# Fitting a nanobody to a bacterial SRPBCC domain-containing protein

A tyrosine on one of the target's helices offered a binder two kinds of chemistry: an aromatic ring to lean against and a hydroxyl for hydrogen bonding. The target was a bacterial SRPBCC domain-containing protein, and the binder a 123-residue nanobody.

Target sequence: MDTSTIPGFGLGVRSLVKTMEVAALPDDVWAAWTSNEGITSWWGPAAVNIELRIGGAYEILFSLDPPEGERGSEGCRVLAYVPGESLSFTWNAPPHLPLRSSNTWVVLSFDDAGSGRTAVRLVHTGFLDGPDWDDYMAYFDSAWGYVLDLLRDHWS

Starting nanobody: QVQLQESGGGLVQAGGSLRLTCALSERVSSDYVMGWFRQPPGKEREFVASLKLINDLTHYTDSVKGRFTISRDNAENTLYLQMNSLKTEDTAVYYCAANRYGYFVIEEDYDYWGQGTQVTVSS

Modelled complex:
């Protein structure tokens, strides 16, 4: 069997992995990602629309000045969650990158690290091969680092 | 288009203080994120601090926490960086920058940049 002719099964799918310890309990850190008030408290976007259910909205709007569709994570959806343990949602590229209409997704895990702390693991996955995908990955390699620093600083 | 002009750089001894000023040419939307970056000699430009205008949320790179403070004066359209307890590794050209849309506050997201002001910390 010539595997070079089988489309897409695992080949070219890449992931970013970020880890961060924060000074809060897993239930509290999970809650900070799963409600409008939670996201607003540490990330501070212009608007938030989170509907915590499978297929519910996971929309973080960073500015209201741009046209609708260019404000943040419009159209992103909740994929799965286990309260206090995990959350997954679709994610999109920023408006200036060409792959904004192509879905990727994030999986967050929240594990007890002892001493009132949580180990946060963020996996952003679904990146295919190619230079536009490389740019997309490079953008979020930097962006998630910043975001997790904000999360850590929220409880510091 | 907003224009940014840094001032306040100079030569200072280790342990000393400086206050950098960034003058904005016009008032900007509260959606903006303002930032300070620096480029040490022979190194790439790196993030120092940011301030979200909508809620005054601040963020600092670890090496400057507790020593540097970002702040603003809306009445004068001015951003500040107060730098205390300066170290020789703080030597760099410091840049003021503005991110119009408040997306992620990485360097790529900043739309407007000043020309930079030199800070030199002597031992």
């Amino acid at each position: 069997m010539d595997t070079s002719t089988i489309p897409g099964f695992g080949l070219g799918v890449r992931s970013l992995v970020k880890t961060m310890e924060v000074a809060a309990l897993p239930d509290d850190v999970w809650a900070a990602w799963t409600s409008n008030e939670g996201i607003t408290s540490w990330w501070g976007p212009a608007a938030v629309n989170i509907e915590l259910r499978i297929g519910g909205a996971y929309e973080i709007l960073f500015s209201l000045d741009p046209p609708e569709g260019e404000r943040g994570s419009e159209g992103c959806r909740v994929l799965a969650y286990v309260p206090g343990e995990s959350l997954s949602f679709t994610w999109n590229a920023p408006p200036h990158l060409p792959l904004r209409s192509s879905n990727t997704w994030v999986v967050l895990s929240f594990d007890d690290a002892g001493s009132g702390r949580t180990a946060v693991r963020l996996v952003h996955t679904g990146f295919l091969d190619g230079p536009d995908w490389d740019d997309y990955m490079a953008y979020f390699d930097s962006a998630w680092g910043y975001v997790l620093d904000l999360l850590r600083d929220h409880w510091s | 288009q907003v224009q940014l002009q840094e001032s306040g750089g100079g030569l200072v001894q280790a342990g000393g203080s400086l206050r950098l000023t960034c003058a904005l040419s016009e008032r900007v939307s509260s959606d903006y994120v303002m930032g300070w970056f620096r480029q040490p000699p022979g190194k790439e430009r790196e993030f120092v601090a940011s301030l979200k205008l909508i809620n005054d949320l601040t963020h600092y790179t670890d090496s400057v926490k507790g020593r540097f403070t970002i702040s603003r004066d809306n009445a004068e359209n001015t951003l500040y960086l107060q730098m205390n307890s300066l170290k020789t590794e703080d030597t760099a050209v410091y840049y003021c920058a503005a991110n119009r849309y408040g997306y992620f506050v990485i360097e790529e997201d900043y739309d407007y940049w000043g020309q930079g002001t030199q800070v030199t910390v002597s031992s």

That tyrosine, Y139, faced the binder's CDR3 loop, as did target Y146 about two helical turns along. Numbering runs sequentially along each chain, with no antibody scheme. All structures and effects on binding here were a prediction model's plausible guesses, and none was measured. Each step mutated the baseline, the best design up to that point, and was judged against it.

## Step 1. H59I

Binder H59, in CDR2, lay against target Y146, D149 and L150 and hydrogen-bonded to D153. As I read the prediction, H59I was a loss for binding.

Isoleucine still met Y146 and L150, but the hydrogen bond disappeared, as did a salt bridge from binder D62 to target R152. A purely nonpolar side chain probably suited this partly acidic patch less well.

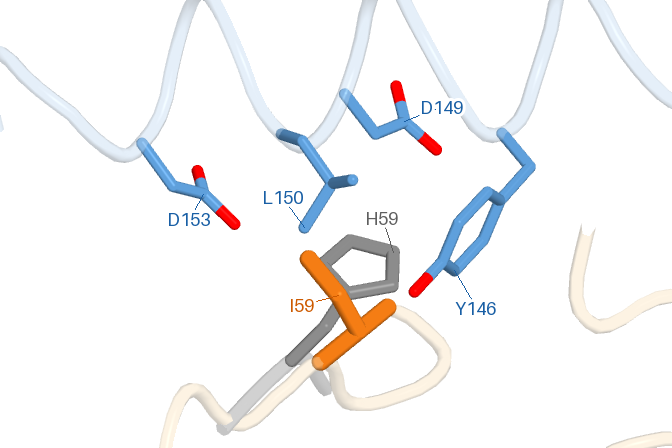
H59I beside target Y146, D149, L150 and D153, with the old side chain gray, the new one orange and target residues blue. Each close-up shows one of several predicted models, with close polar atoms joined by dashes; the text follows the consensus of the predictions, so the two can differ.

## Step 2. D109P

Binder D109, in CDR3, rested against target Y139 and hydrogen-bonded to it. Carrying D109P, the binder was predicted to attach far less firmly.

The variant could not be placed reliably on the target. Proline lacks the carboxylate and restricts the backbone, so it may have both removed the bond and distorted CDR3.

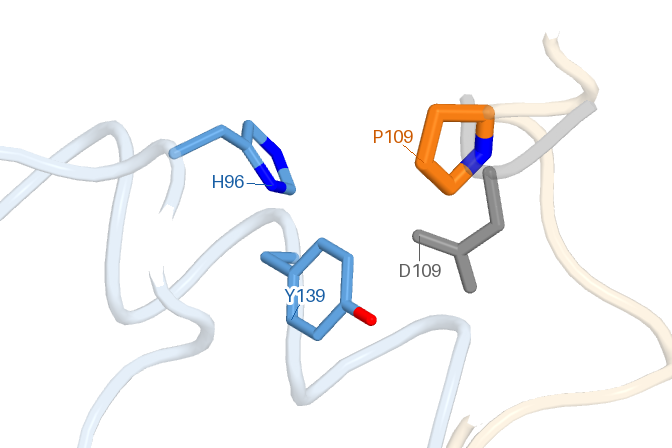
D109P laid onto the earlier design's pose, with target H96 and Y139.

## Step 3. F104A

Binder F104, in CDR3, sat in a hydrophobic pocket formed by target W43, F62, Y139, F140, A143 and V147. Introducing F104A kept the computed affinity about the same, and the baseline retained phenylalanine.

Alanine only grazed target Y146. Emptying such a pocket would ordinarily be costly, and the contacts did not explain the tolerance.

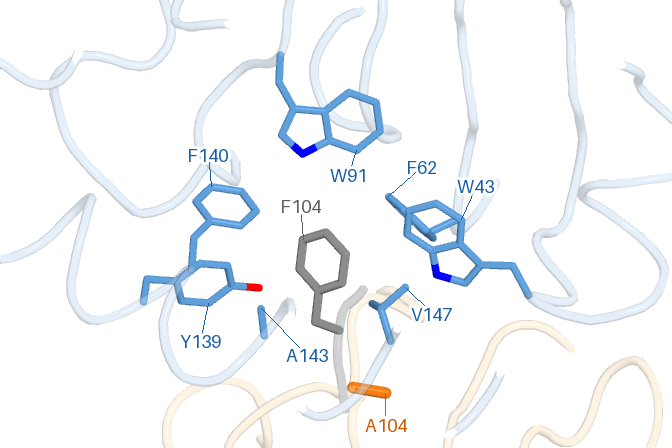
F104A among target W43, F62, W91, Y139, F140, A143 and V147.

## Step 4. D31I/E108I

Binder D31, in CDR1, hydrogen-bonded to target S63 and the L64 backbone, close to the like charge of D65. Binder E108, in CDR3, hydrogen-bonded to target H96 and touched Y139. In the model, D31I/E108I was a loss for binding.

I31 found no lasting partner, I108 kept only Y139, and binder S29 lost its hydrogen bond to target D65. The missing polar contacts were a plausible cause, though neither mutation could be blamed individually.

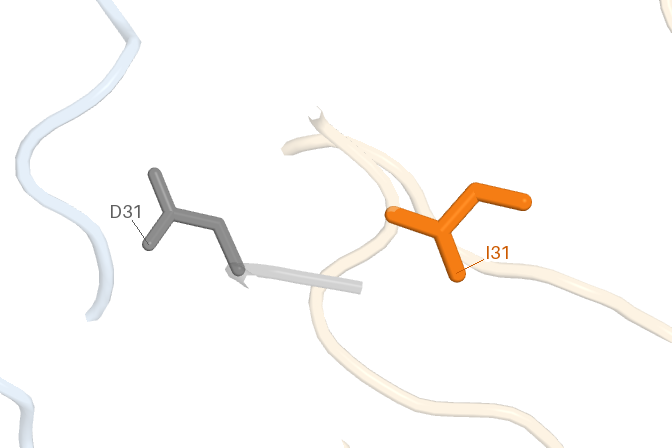
D31I, with the old binder laid onto the new pose and no target residue near enough to draw.

## Step 5. V105A

Binder V105, in CDR3, leaned on target Y146. With V105A, the binder was expected to attach more firmly, and this variant became the baseline.

Alanine still touched Y146, and the neighboring binder F104 now reached it too. Trimming the branched side chain probably let the loop settle closer to the helix.

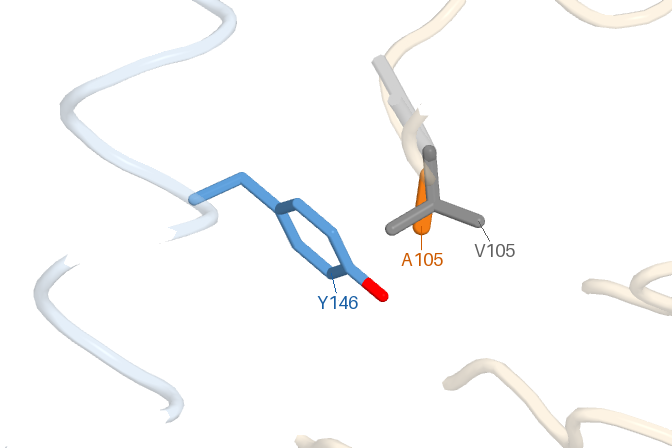
V105A next to target Y146.

## Step 6. I54L/Y101R

Binder I54, in CDR2, touched target A46. Binder Y101, in CDR3, lay against target S63 and P66 and shared a backbone hydrogen bond with S63. Introducing I54L/Y101R raised the predicted affinity, and both mutations were carried forward.

Leucine kept the A46 contact, while arginine only brushed target F62 and S63. Binder Y103 also lost a hydrogen bond to the target's E70 backbone. The contacts offered no clear reason for the gain, and this step alone could not separate the mutations.

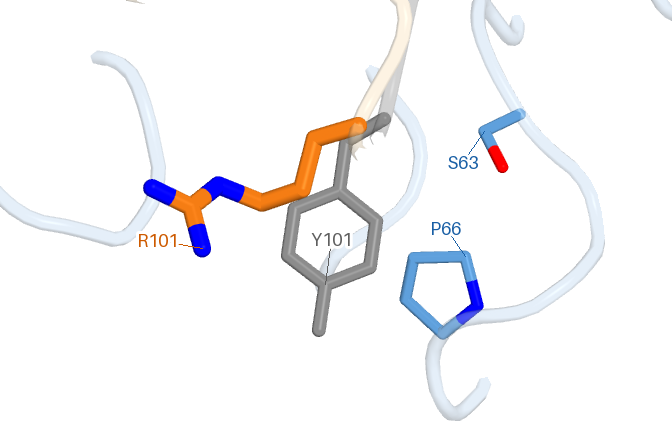
Y101R with target S63 and P66.

## Step 7. D31P/G102S

Binder D31 still bonded to target S63 and L64, while binder G102, in CDR3, made only glancing contact with target F62. By my reading, D31P/G102S was a large predicted loss for binding.

Proline made no stable contact, serine met S63, and binder S29 lost its bond to target D65. Either mutation could have strained its loop, since adding proline and removing glycine both narrow the conformations a backbone can adopt.

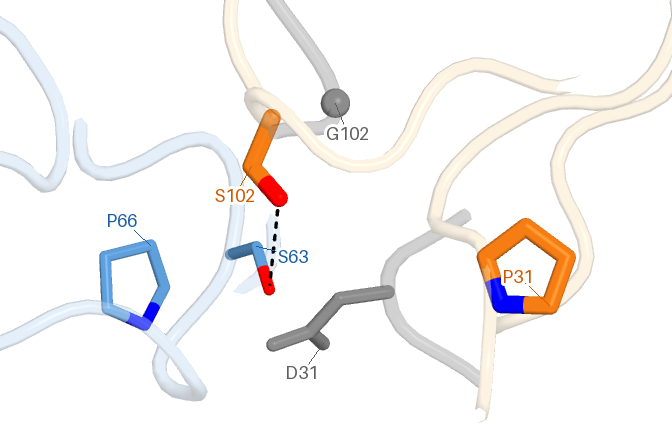
D31P/G102S near target S63 and P66, with the old binder laid onto the new pose.

## Step 8. G102E

Binder G102, at the edge of target F62, was now mutated alone. Carrying G102E, the nanobody was predicted to hold the target much less firmly.

Glutamate gained a hydrogen bond to target H96, while binder E108 lost its packing against that histidine. The new bond apparently could not repay the cost of replacing glycine, perhaps because the loop needed glycine's flexibility or small size.

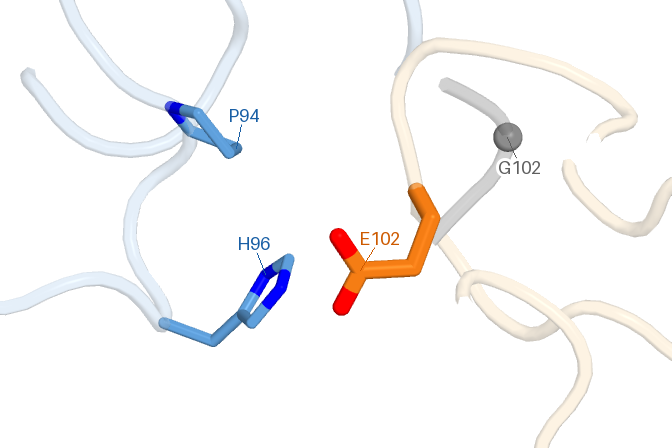
G102E near target P94 and H96, with the old binder laid onto the new pose.

## Step 9. R101Y

Binder R101 only skimmed target F62 and S63, and R101Y restored the starting residue. The reversion left the modelled affinity about where it was, so arginine stayed in the baseline.

Tyrosine regained target S63 and P66, and binder Y103 recovered its bond to the target's E70 backbone. Because these contacts made little difference, I54L was the likelier source of the gain in step 6.

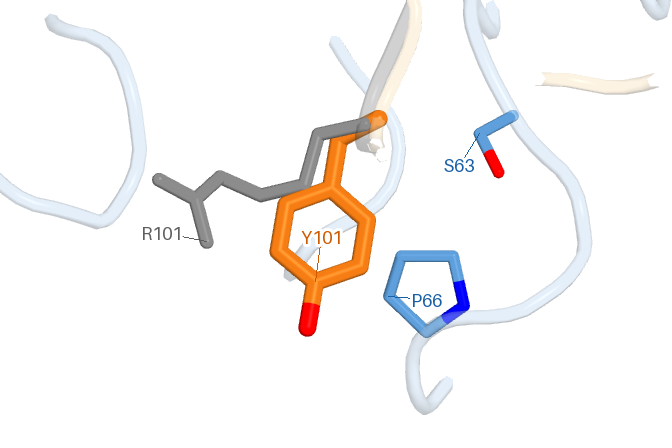
R101Y with target S63 and P66.

## Step 10. I106A

Binder I106, in CDR3, nestled against target Y139, S142 and A143. I106A came out as a heavy loss for predicted binding.

Alanine scarcely reached S142, and binder F104 lost target Y146. New contacts elsewhere, including a hydrogen bond from binder S50 to Y146, did not compensate. This face of the helix seemed to need a larger nonpolar side chain to cover it.

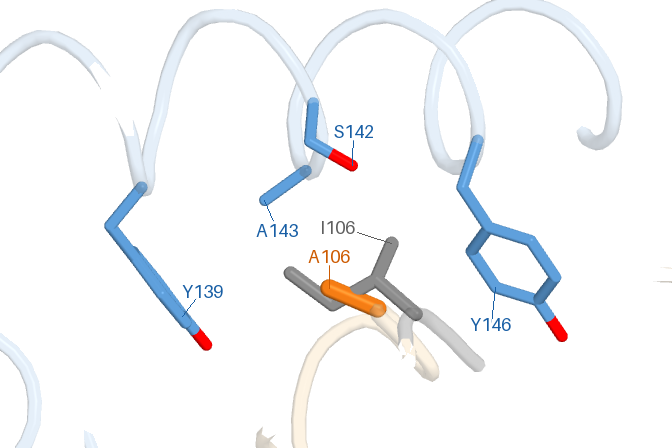
I106A against target Y139, S142, A143 and Y146.

## Step 11. A105I

Binder A105, introduced in step 5, rested on target Y146. With A105I, the binder was expected to attach far less firmly.

Isoleucine touched the same tyrosine and gained nothing else. Alanine had now outperformed both valine and isoleucine, suggesting that bulk here held the loop away from the helix.

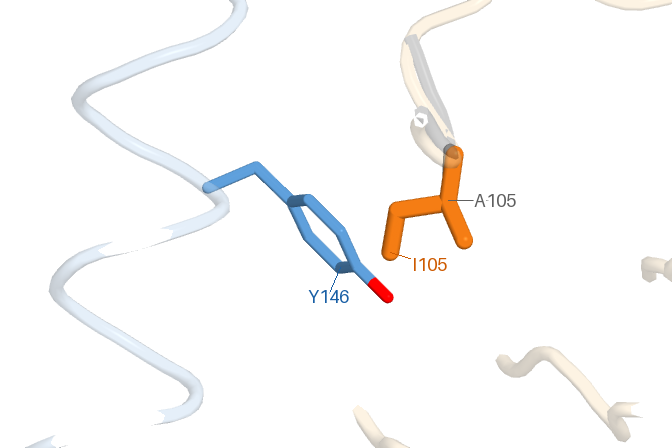
A105I next to target Y146.

## Step 12. G102M

Binder G102 lay just within reach of target F62. Introducing G102M sharply lowered the computed affinity.

Methionine settled against target F62 and S63, so the loss came despite added contact. A nonpolar side chain had fared poorly just as a charged one had, which pointed to a need for glycine itself.

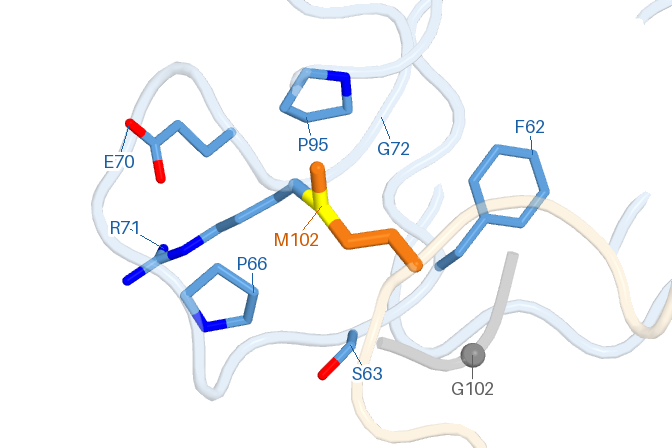
G102M among target F62, S63, P66, E70, R71, G72 and P95.

## Step 13. A105F/E108I

Binder A105 touched target Y146, while binder E108 lay against target H96 and Y139 and hydrogen-bonded to the histidine. On the model's evidence, A105F/E108I was a major loss for binding.

Phenylalanine reached target Y146 and L150, but binder F104 lost Y146, and I108 gave up H96. Crowding at position 105 and the missing bond at 108 were both consistent with earlier steps, although their shares could not be separated.

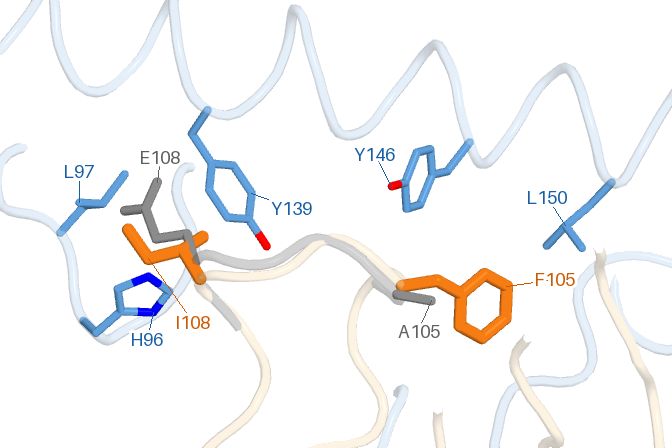
A105F/E108I with target H96, L97, Y139, Y146 and L150.

## Step 14. L57I/E108D

Binder L57, in CDR2, leaned on target L150, and binder E108 engaged target H96 and Y139. Carrying L57I/E108D, the binder was predicted to attach about as firmly, and neither mutation was kept.

I57 made only light contact with target W42, W43, G44 and L150. Aspartate preserved the H96 hydrogen bond and the Y139 contact, so a shorter acid seemed adequate, unless the two mutations had offsetting effects.

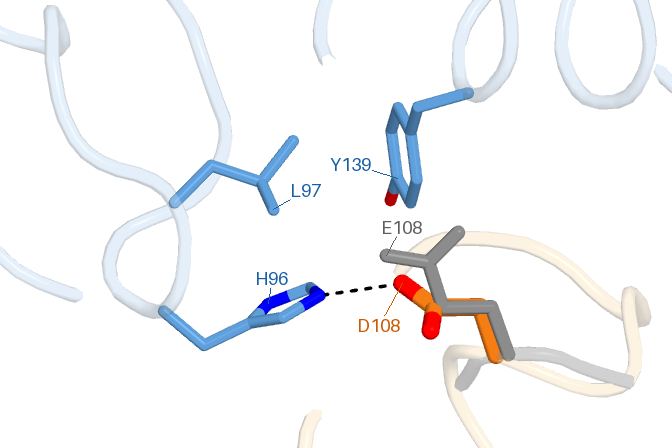
E108D with target H96, L97 and Y139.

## Step 15. I106L

Binder I106 covered target Y139, S142 and A143, and I106L exchanged it for its isomer. The mutation lowered the predicted affinity.

Leucine met the same residues. Elsewhere, binder R100 gained a salt bridge to target D65, while binder S29 and D62 lost their links to target D65 and R152, respectively. Different branching may have shifted how the whole nanobody sat.

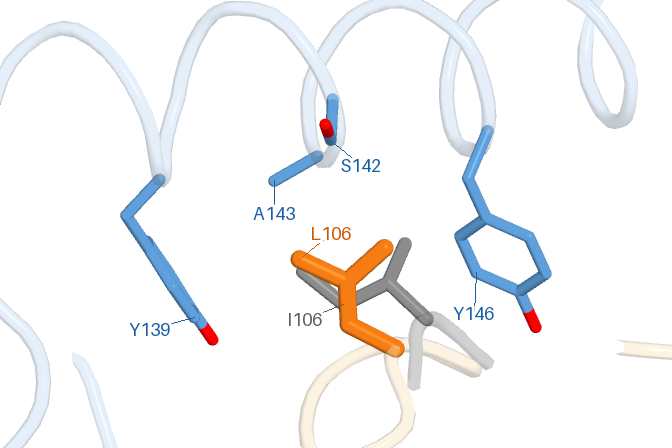
I106L against target Y139, S142, A143 and Y146.

## Step 16. R101N/I106K

Binder R101 grazed target F62 and S63, while binder I106 sat on target Y139, S142 and A143. As I read the prediction, R101N/I106K was a severe loss for binding.

Asparagine made the same faint contacts as arginine, and lysine lost A143. A charge on this largely nonpolar patch was the likelier culprit, given steps 9, 10 and 15, but it was not tested alone.

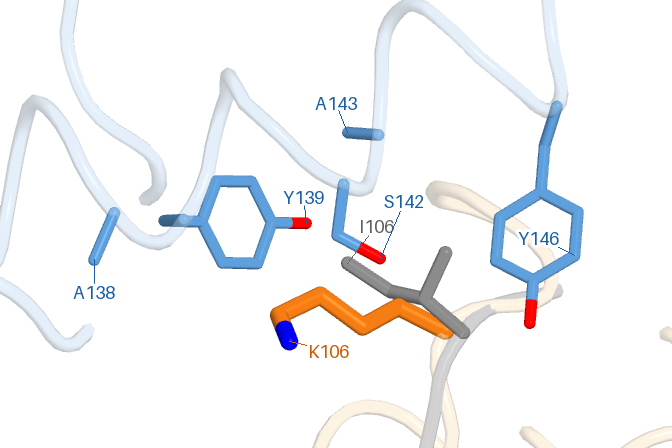
I106K against target A138, Y139, S142, A143 and Y146.

## Step 17. D31G

Binder D31 hydrogen-bonded to target S63 and the L64 backbone, with its carboxylate near target D65. With D31G, the binder was expected to attach more firmly, and this variant became the baseline.

Glycine only brushed S63 and D65, but binder N55 and Y103 gained hydrogen bonds to the backbones of target G44 and E70, respectively. Relief of charge repulsion may have helped. Isoleucine and proline had also removed the charge, but each came with a second mutation, and those variants lost the bond from binder S29 to D65 that survived here.

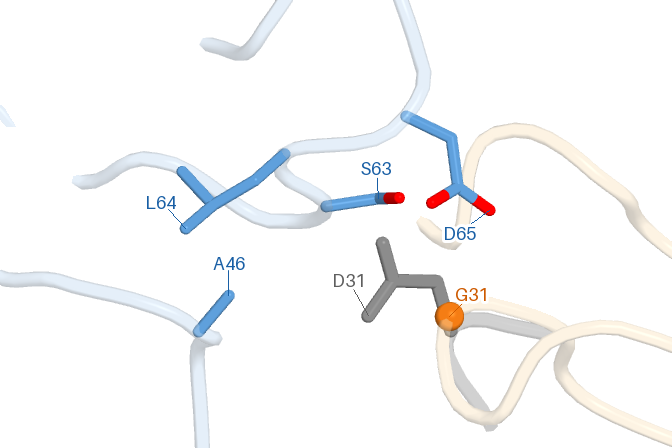
D31G near target A46, S63, L64 and D65.

## Step 18. G102D/Y103W

Binder G102 skimmed target F62. Binder Y103 lay among target F62, R71, G72, P94 and P95, hydrogen-bonding to the E70 and G72 backbones. Introducing G102D/Y103W lowered the modelled affinity.

Aspartate pressed against F62. Tryptophan kept the tyrosine's packing partners and added target R100, but lost both hydrogen bonds. Either those bonds or the missing glycine could have accounted for the decline.

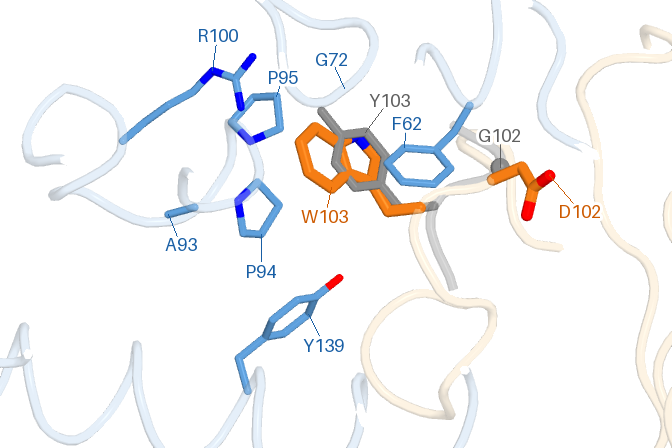
G102D/Y103W among target F62, G72, A93, P94, P95, R100 and Y139.

## What the predictions favored

The best design came from step 17 and carried D31G/I54L/Y101R/V105A. Its predicted binding was far better than that of the starting nanobody, and its interface was modelled with confidence.

Final nanobody: QVQLQESGGGLVQAGGSLRLTCALSERVSSGYVMGWFRQPPGKEREFVASLKLLNDLTHYTDSVKGRFTISRDNAENTLYLQMNSLKTEDTAVYYCAANRRGYFAIEEDYDYWGQGTQVTVSS

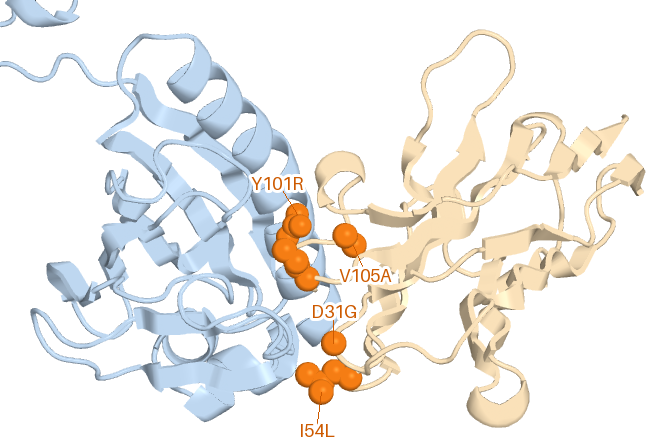
The final complex, with the target pale blue, the binder pale orange and the side chains that differ from the start as orange spheres.

The predictions favored a CDR3 fitted closely to the target helix bearing Y139 and Y146. On the binder, this meant a small alanine at 105, isoleucine at 106 in preference even to leucine, and aspartate over proline at 109. An acid at 108 facing target H96 also seemed useful, although it was only varied in double mutants. Binder Y103 engaged the adjoining target loops and F104 filled the hydrophobic pocket, though alanine was tolerated at 104 in the starting design.

Outside CDR3, the predictions favored histidine over isoleucine at binder position 59, glycine over aspartate at 31 near target D65, and probably leucine at 54. Binder position 101 accepted either tyrosine or arginine. The changes to avoid were bulk at 105, a smaller, differently branched or probably charged residue at 106, proline at 109, and replacement of G102, where every variant tried lowered the predicted affinity despite making new contacts.